A tyrosine near the target's N terminus, ringed by binder side chains, marks one end of this site. The target is a bacterial Inovirus Gp2 family protein, and a 93-residue minibinder lies against it through helices 1 and 2.

Target sequence: MLSLSGPYHNAYYLQRCQDTIDRALETHPRLMAVRIDLRFPSKELATDIKAISRFIDSLKAKLKANLKAKKKEAQGKRVHDTALFYIWVREYGEQSEQAHYHLVLMLNKDAFCSLGNYQASLTCNPRPSLSVMVRQAWCSALKLGDMENHVSLVHFPKNPWYWIRAEERNSVDYKGFLERVSYLAKDRTKAYSKAARSFGCSAGGKKQTESLMPDGQ

Starting binder: GEEEEYKEKKAMILEFIANTKHIKRVQFNAFKKVKPSKAKKKQFIKDAKEIYMDELSDFAKVMGIDPEKYKDLVEYARRELLDFVKELKRELQ

Structure prediction before any mutation:
């Protein structure tokens, strides 16, 4: 059986990951990086190849609204902005018949330092936590009207986030993060040769790295 | 030398084409199995064309395959992927 990933595909993924992480650190010297998993509620919805793009767009919009609200509450105090950097891997095995996504999100640590409270109510929280915004964005991307019945579609793995600093590229945390990201990219072994994997990440252009802070102060 | 560099870029392109066709075939088979509407079939093909061309462009950029210097390889990949989309479209008929 032919290798379906091959050495050039693996090198391509790893280079894009490194470039994306480097751009994120150039933009925000202190990062909060978080691993999330996205799942589909049905085989039909799992065939929507644009769902991940709509998720990213929705999350950007929710982050922008969140920062705008935070700025209003700050009464002139500094509110840190952030861009959204991301890497995703879509895995779709012929045997499983469903796609799922493994993502890394990277944000300015000074704007979002963690996933926040997972249990915040969706209906009564005017400024949701990052974890709630991720769940809201995925439901929006899937065009689902009731997030309460779909909270399990977003999974936050154990120990899901890292704090990364540009000047500490030899730290245990940085090395652990790189290992986790690299693991998403690697062709696991010959046993997974039938699994179909594709990936995407933040583009290198200015538009993808734009600040999410609303115009003005 | 230059001949070795060309052979390497060609190998990269051939691997990209093969991997893309495999990955997209798996996606397509799953899509076909759910018996999508005519409108969803049309949208899938439109999205596939856009996605495959964007992925080729990004692969070439990241892997140092200058589209001017290796124009023949990039154009070959483009034709192979567009022909593949035409094949998928016929299978949805």
């Amino acid at each position: 059986m032919l290798s379906l990933s091959g050495p050039y595909h693996n090198a391509y993924y790893l280079q894009r990951c490194q470039d994306t992480i480097d751009r994120a650190l150039e933009t925000h010297p202190r990062l909060m990086a978080v691993r999330i998993d996205l799942r589909f509620p049905s085989k039909e919805l799992a065939t929507d190849i644009k769902a991940i793009s709509r998720f990213i767009d929705s999350l950007k919009a929710k982050l922008k609204a969140n920062l705008k609200a935070k700025k209003k509450e700050a009464q002139g105090k500094r509110v840190h902005d952030t861009a959204l950097f991301y890497i995703w891997v879509r895995e779709y095995g012929e045997q499983s018949e469903q796609a799922h996504y493994h993502l890394v999100l990277m944000l300015n640590k000074d704007a979002f330092c963690s996933l926040g409270n997972y249990q915040a109510s969706l209906t009564c929280n005017p400024r949701p936590s990052l974890s709630v915004m991720v769940r809201q964005a995925w439901c929006s991307a899937l065009k689902l009207g009731d997030m309460e019945n779909h909270v399990s579609l977003v999974h936050f793995p154990k120990n899901p986030w890292y704090w990364i600093r540009a000047e500490e590229r030899n730290s245990v945390d940085y090395k652990g993060f790189l290992e986790r990201v690299s693991y998403l990219a690697k062709d696991r072994t010959k046993a997974y040769s039938k699994a179909a994997r594709s990936f995407g990440c933040s583009a290198g252009g200015k538009k993808q790295t734009e600040s999410l802070m609303p115009d003005g102060q | 030398g230059e001949e070795e560099e060309y052979k390497e870029k060609k190998a990269m392109i051939l691997e990209f084409i093969a991997n893309t066709k495999h990955i997209k075939r798996v996606q397509f088979n799953a899509f076909k199995k759910v018996k999508p509407s005519k409108a969803k079939k049309k949208q899938f093909i439109k999205d596939a064309k856009e996605i495959y061309m964007d992925e080729l462009s990004d692969f070439a950029k990241v892997m140092g395959i200058d589209p001017e210097k290796y124009k023949d390889l990039v154009e070959y990949a483009r034709r192979e992927l567009l022909d593949f989309v035409k094949e998928l479209k016929r299978e949805l008929q």

All structures here are models, and the binding effects estimated from them have not been tested by experiment. Each mutant is compared with the parent, the best design up to that point, and every change is in the binder.

## Mutant 1: E8K and D47V

Binder Glu8, on helix 1, rests against that tyrosine, target Tyr8, while binder Asp47, on helix 2, touches target Ile49 and forms a salt bridge with target Lys50. Predicted affinity is essentially unchanged, so the parent stays. The new lysine only grazes Tyr8, and the valine still meets Ile49 and Lys50 in a shifted pose. The salt bridge seems dispensable, unless the two changes offset each other.

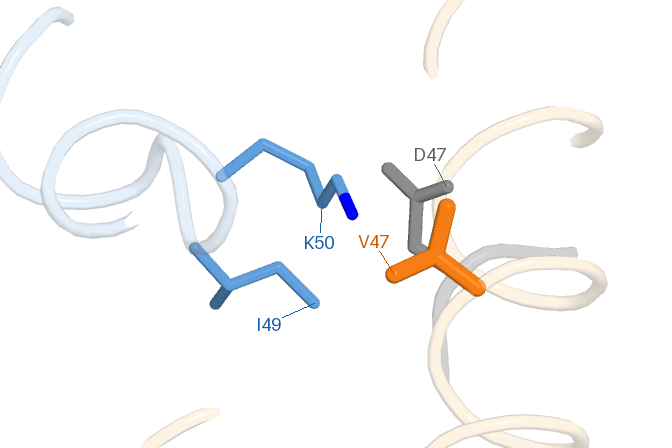
D47V beside target Ile49 and Lys50, with the old side chain gray, the new one orange and target residues blue. These views use one predicted model apiece and draw its polar contacts as dashes; a bond that most other predictions lack is treated as absent in the text.

## Mutant 2: A11F and V62Q

Binder Ala11 touches target Tyr8, and binder Val62, on helix 2, sits among target Tyr12, Gln15 and Arg16. Predicted affinity decreases sharply, and the binder cannot be placed reliably. The ring may crowd Tyr8, or glutamine may suit the valine's niche poorly.

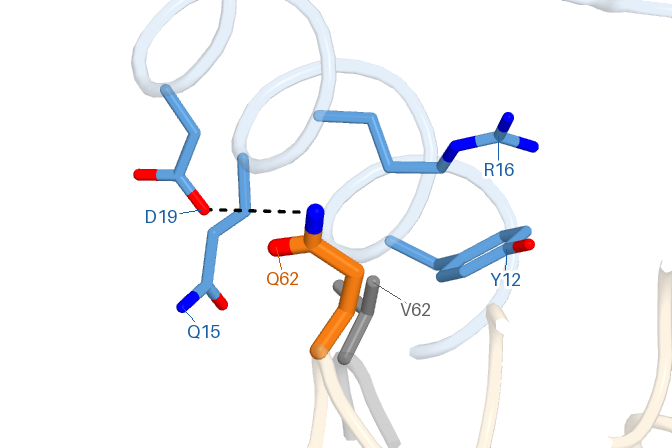
V62Q with target Tyr12, Gln15 and Arg16.

## Mutant 3: V34N and V62W

The same valine changes alongside binder Val34, which leans from helix 1 onto target Lys43, Glu44 and Thr47. The result is a large decrease in predicted affinity. Without a trustworthy pose, we can only suspect that asparagine is too polar or tryptophan too bulky.

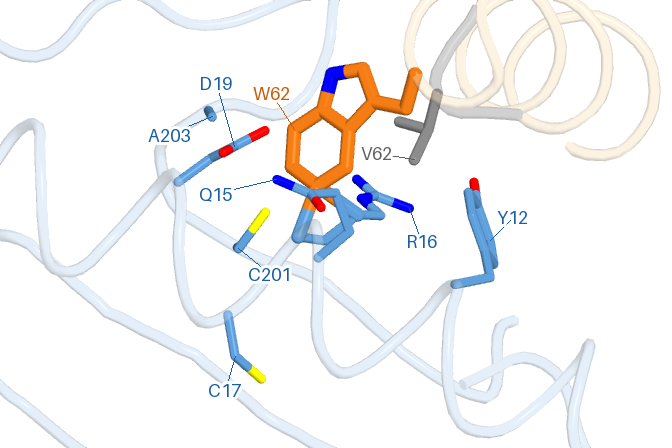
V62W with target residues including Tyr12, Gln15 and Arg16.

## Mutant 4: D47Y and I51F

Binder Asp47 and Ile51, a helical turn apart, both touch target Ile49, with the aspartate also pairing with target Lys50. Here predicted affinity decreases steeply. The tyrosine still reaches Ile49, but the phenylalanine finds no stable partner, and the pose shifts, separating binder Phe44 and Glu50 from their partners. Two added rings probably overfill this patch.

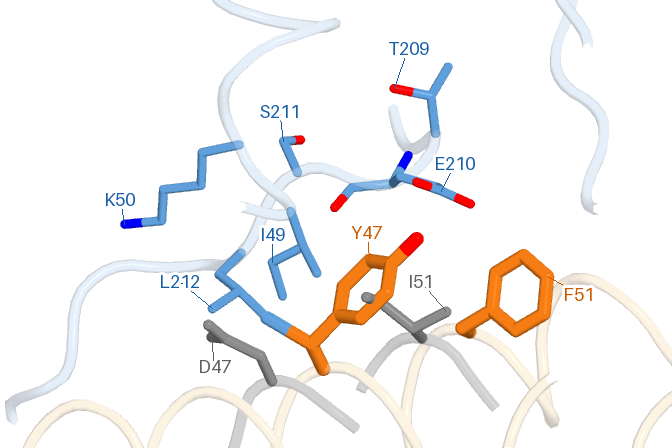
D47Y and I51F with target Ile49, Lys50 and Thr209 through Leu212.

## Mutant 5: A30Y and V34K

Binder Ala30 just brushes target Thr47 and Tyr92, while binder Val34 covers target Lys43, Glu44 and Thr47. Predicted affinity decreases greatly, and no convincing complex emerges. Crowding by the tyrosine is plausible, as is a cost for putting a positive charge near target Lys43.

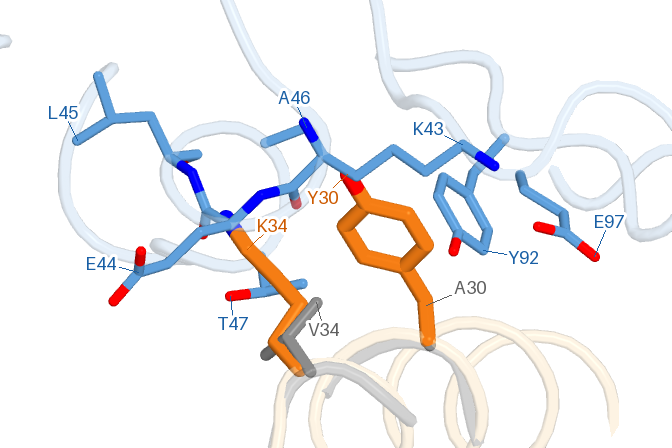
A30Y and V34K laid onto the parent's pose, near target Lys43, Glu44, Thr47 and Tyr92.

## Mutant 6: E15L

Binder Glu15, on helix 1, lies against target Gly6 and Tyr8 and hydrogen bonds to the backbone of target Tyr8 and His9. With leucine, predicted affinity decreases. Contact with Tyr8 survives, but the hydrogen bonds go. A carboxylate suits the exposed backbone amides at the start of a helix, and losing that match is the likely cost.

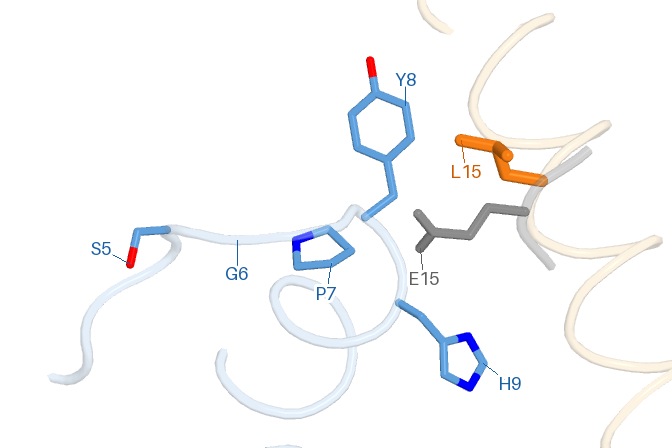
E15L beside target Ser5 through His9.

## Mutant 7: E15R and V62A

This mutant replaces that backbone-binding glutamate and the binder valine facing target Tyr12, Gln15 and Arg16. Its predicted affinity decreases. The arginine makes no lasting contact, and the alanine keeps Tyr12 and Arg16 but loses Gln15. Either loss could contribute.

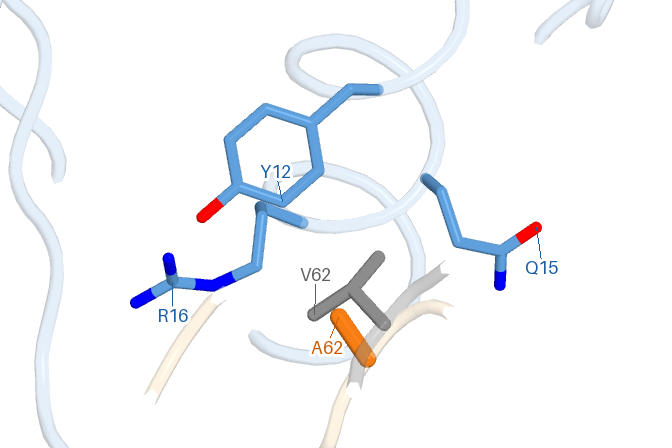
V62A with target Tyr12, Gln15 and Arg16.

## Mutant 8: D47M

Binder Asp47, the neighbor of target Ile49 and Lys50, now changes alone. A decrease in predicted affinity follows. Methionine touches both residues without the salt bridge, while binder Phe44 leaves Ile49 and binder Glu50 loses Lys50. Mutant 1 tolerates losing the same charge, so a long side chain disturbing its neighbors is the likelier explanation.

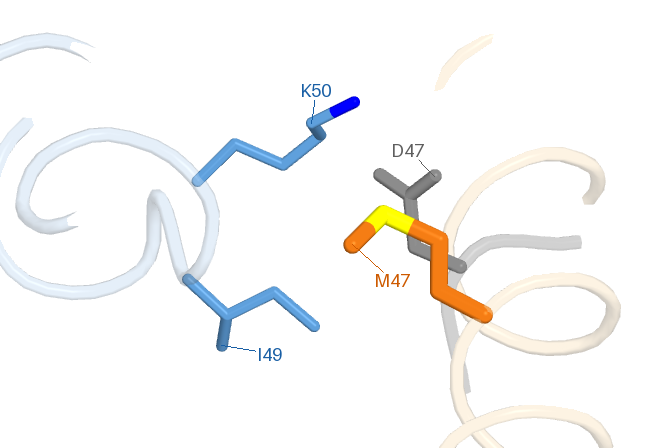
D47M beside target Ile49 and Lys50.

## Mutant 9: E8K and Q27E

On helix 1, binder Glu8 contacts target Tyr8 and binder Gln27 contacts target Ile49. Predicted affinity increases, and both changes pass into the new parent. The lysine stays on Tyr8, while the new glutamate forms a salt bridge with target Arg90, and binder Asp47 loses its bridge to target Lys50. Pairing with Arg90 is an attractive explanation, although Q27E is not tested alone.

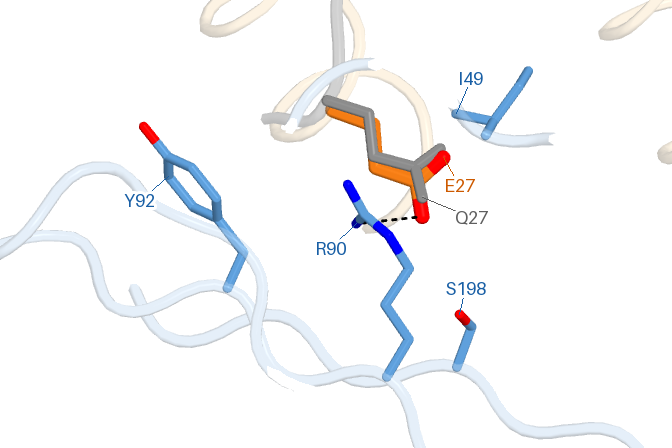
Q27E with target Ile49, Arg90, Tyr92 and Ser198.

## Mutant 10: M12W and I23V

Binder Met12 lies on target Tyr8, and binder Ile23, farther along helix 1, on target Arg197. This pair decreases predicted affinity substantially. The valine touches target Ala196 and Arg197, but the tryptophan hardly meets Tyr8, and binder Lys8 and Ala11 lose it. That suggests the indole disrupts packing around the tyrosine, though the valine may share responsibility.

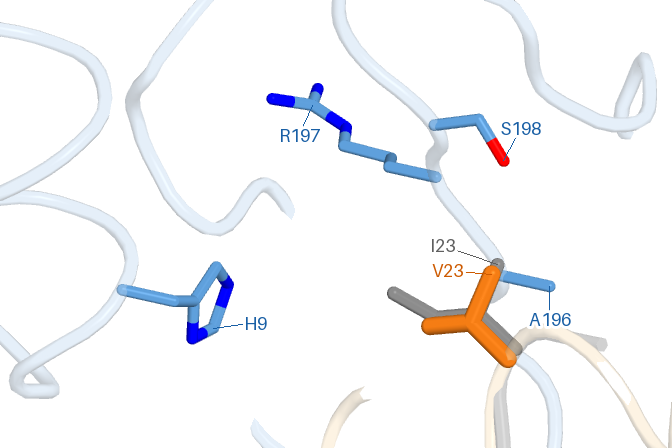
I23V with target His9, Ala196, Arg197 and Ser198.

## Mutant 11: K8E and F44W

Binder Lys8, on target Tyr8, returns to glutamate, and binder Phe44, which meets target Ile49 from helix 2, becomes tryptophan. The pair brings an increase in predicted affinity and is carried forward. Binder Glu8 still touches Tyr8, while the tryptophan keeps Ile49 and hydrogen bonds to the backbone of target Thr47. An indole NH offers a donor that phenylalanine lacks, which may explain the gain, though the two changes are not separated.

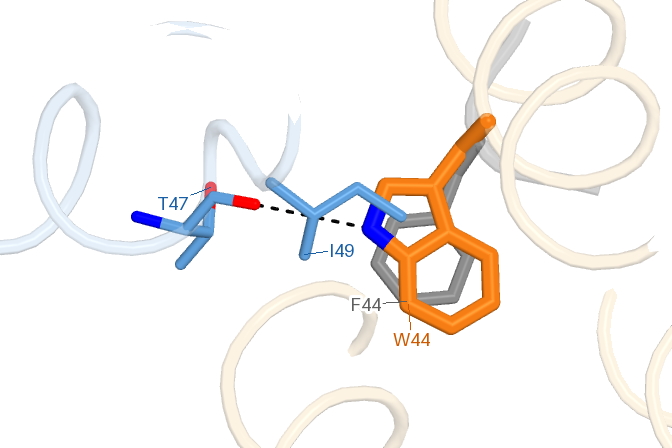
F44W beside target Thr47 and Ile49.

## Mutant 12: F31Y and D47P

Binder Phe31, on helix 1, rests on target Thr47, and binder Asp47 on target Ile49 and Lys50. Predicted affinity decreases by a wide margin. The tyrosine retains Thr47, but the proline reaches only Lys50. Proline probably distorts helix 2, although a cost from the added hydroxyl cannot be excluded.

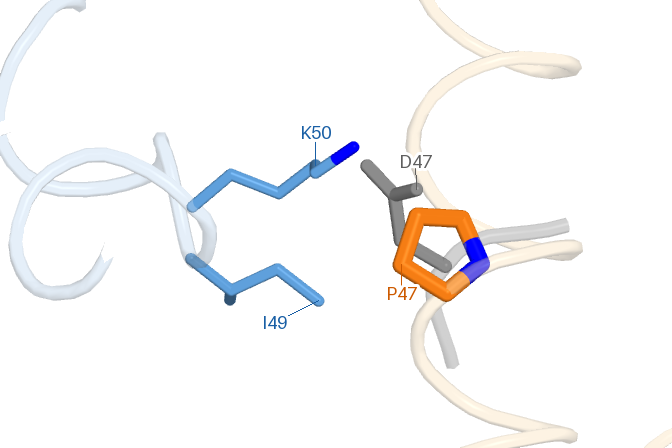
D47P beside target Ile49 and Lys50.

## Mutant 13: A11Y and F59E

Binder Ala11 adjoins target Tyr8, and binder Phe59, on helix 2, lies against target Tyr12. Together the changes cause a large decrease in predicted affinity. The glutamate hydrogen bonds to Tyr12 and pairs with target Arg16, but the new tyrosine has no steady partner, and the shifted pose takes binder Glu15 off Tyr8. The new polar contacts apparently cannot repay those losses.

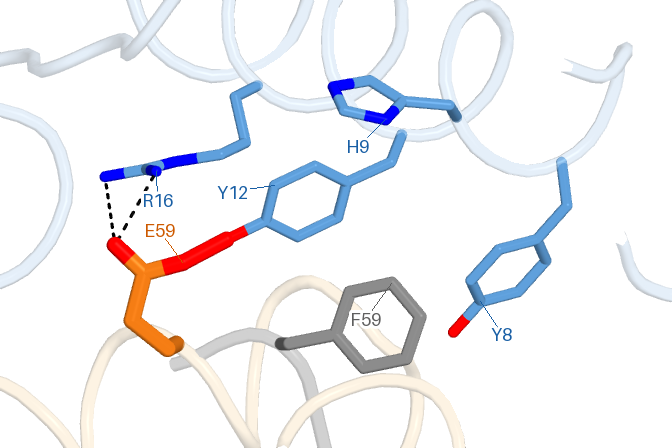
F59E with target Tyr8, His9, Tyr12 and Arg16.

## Mutant 14: K24G

Binder Lys24, on helix 1, has no consistent target contact in the parent. With glycine, predicted affinity increases, and this mutant becomes the parent. Glycine makes no steady contact either, so the contacts do not explain the gain. The lysine lies near target Arg90 in the starting design, making relief of charge repulsion one possibility.

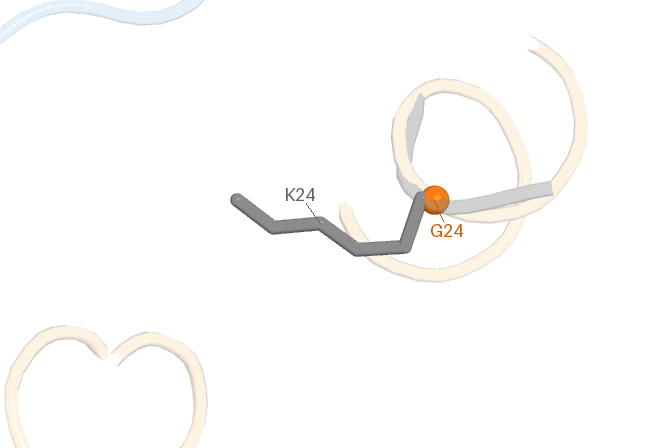
K24G, with no target residue close enough to draw.

## Mutant 15: D58V

Binder Asp58, on helix 2, lies against target Arg16 and forms a salt bridge with it. Predicted affinity holds about level, and the parent is retained. Valine preserves the packing without the charge, suggesting that this bridge adds little.

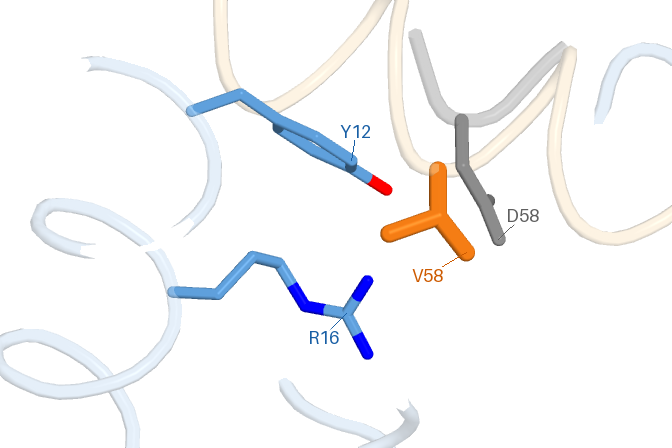
D58V beside target Tyr12 and Arg16.

## Mutant 16: E15F and F59I

Binder Glu15 holds the backbone of target Tyr8 and His9, and binder Phe59 contacts target Tyr12. Predicted affinity decreases. The isoleucine keeps Tyr12, and the new phenylalanine settles on His9 and Tyr12, but the pose moves and binder Glu8 and Met12 leave Tyr8. The missing backbone hydrogen bonds are again a likely factor, though F59I may also matter.

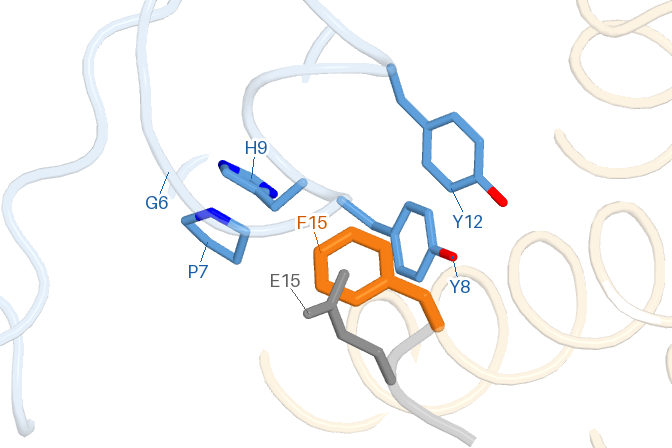
E15F with target Gly6 through His9 and Tyr12.

## What the target wants

The best design is mutant 14, which differs from the start by K24G, Q27E and F44W. Its predicted affinity is far higher than the start's, and its interface is modeled with confidence.

Final binder: GEEEEYKEKKAMILEFIANTKHIGRVEFNAFKKVKPSKAKKKQWIKDAKEIYMDELSDFAKVMGIDPEKYKDLVEYARRELLDFVKELKRELQ

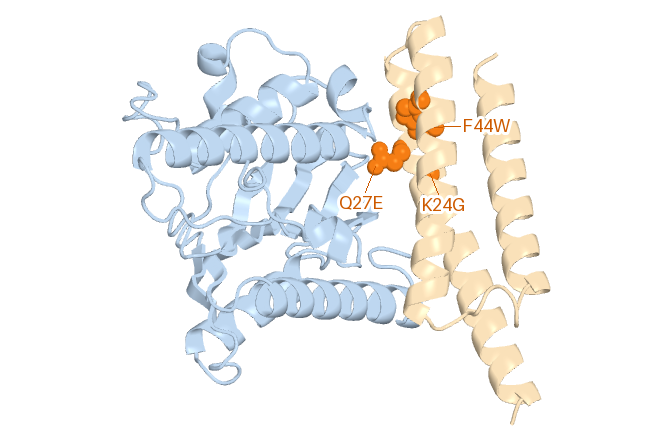
The whole final complex, with the target pale blue, the binder pale orange and side chains that differ from the start as orange spheres.

Around target Tyr8, the predictions favor a glutamate at binder position 15 to engage the backbone, supported by binder Ala11 and Met12. Against target Tyr12 they favor nonpolar packing from binder Phe59, Val62 and Met63. Elsewhere, the preferred binder offers an acid at 27 to target Arg90, a compact valine at 34 to target Lys43, Glu44 and Thr47, and a tryptophan at 44 that covers target Ile49 while bonding to the Thr47 backbone. Glycine is preferred over lysine at binder position 24, whereas the salt bridges from 47 and 58 appear optional.

The predictions argue against replacing binder Glu15 or putting methionine at 47. They also disfavor large rings at binder positions 11, 12, 30, 47, 51 and 62, polar side chains at 34, 59 and 62, and proline at 47, but those cautions come from paired changes and are less certain for any single position.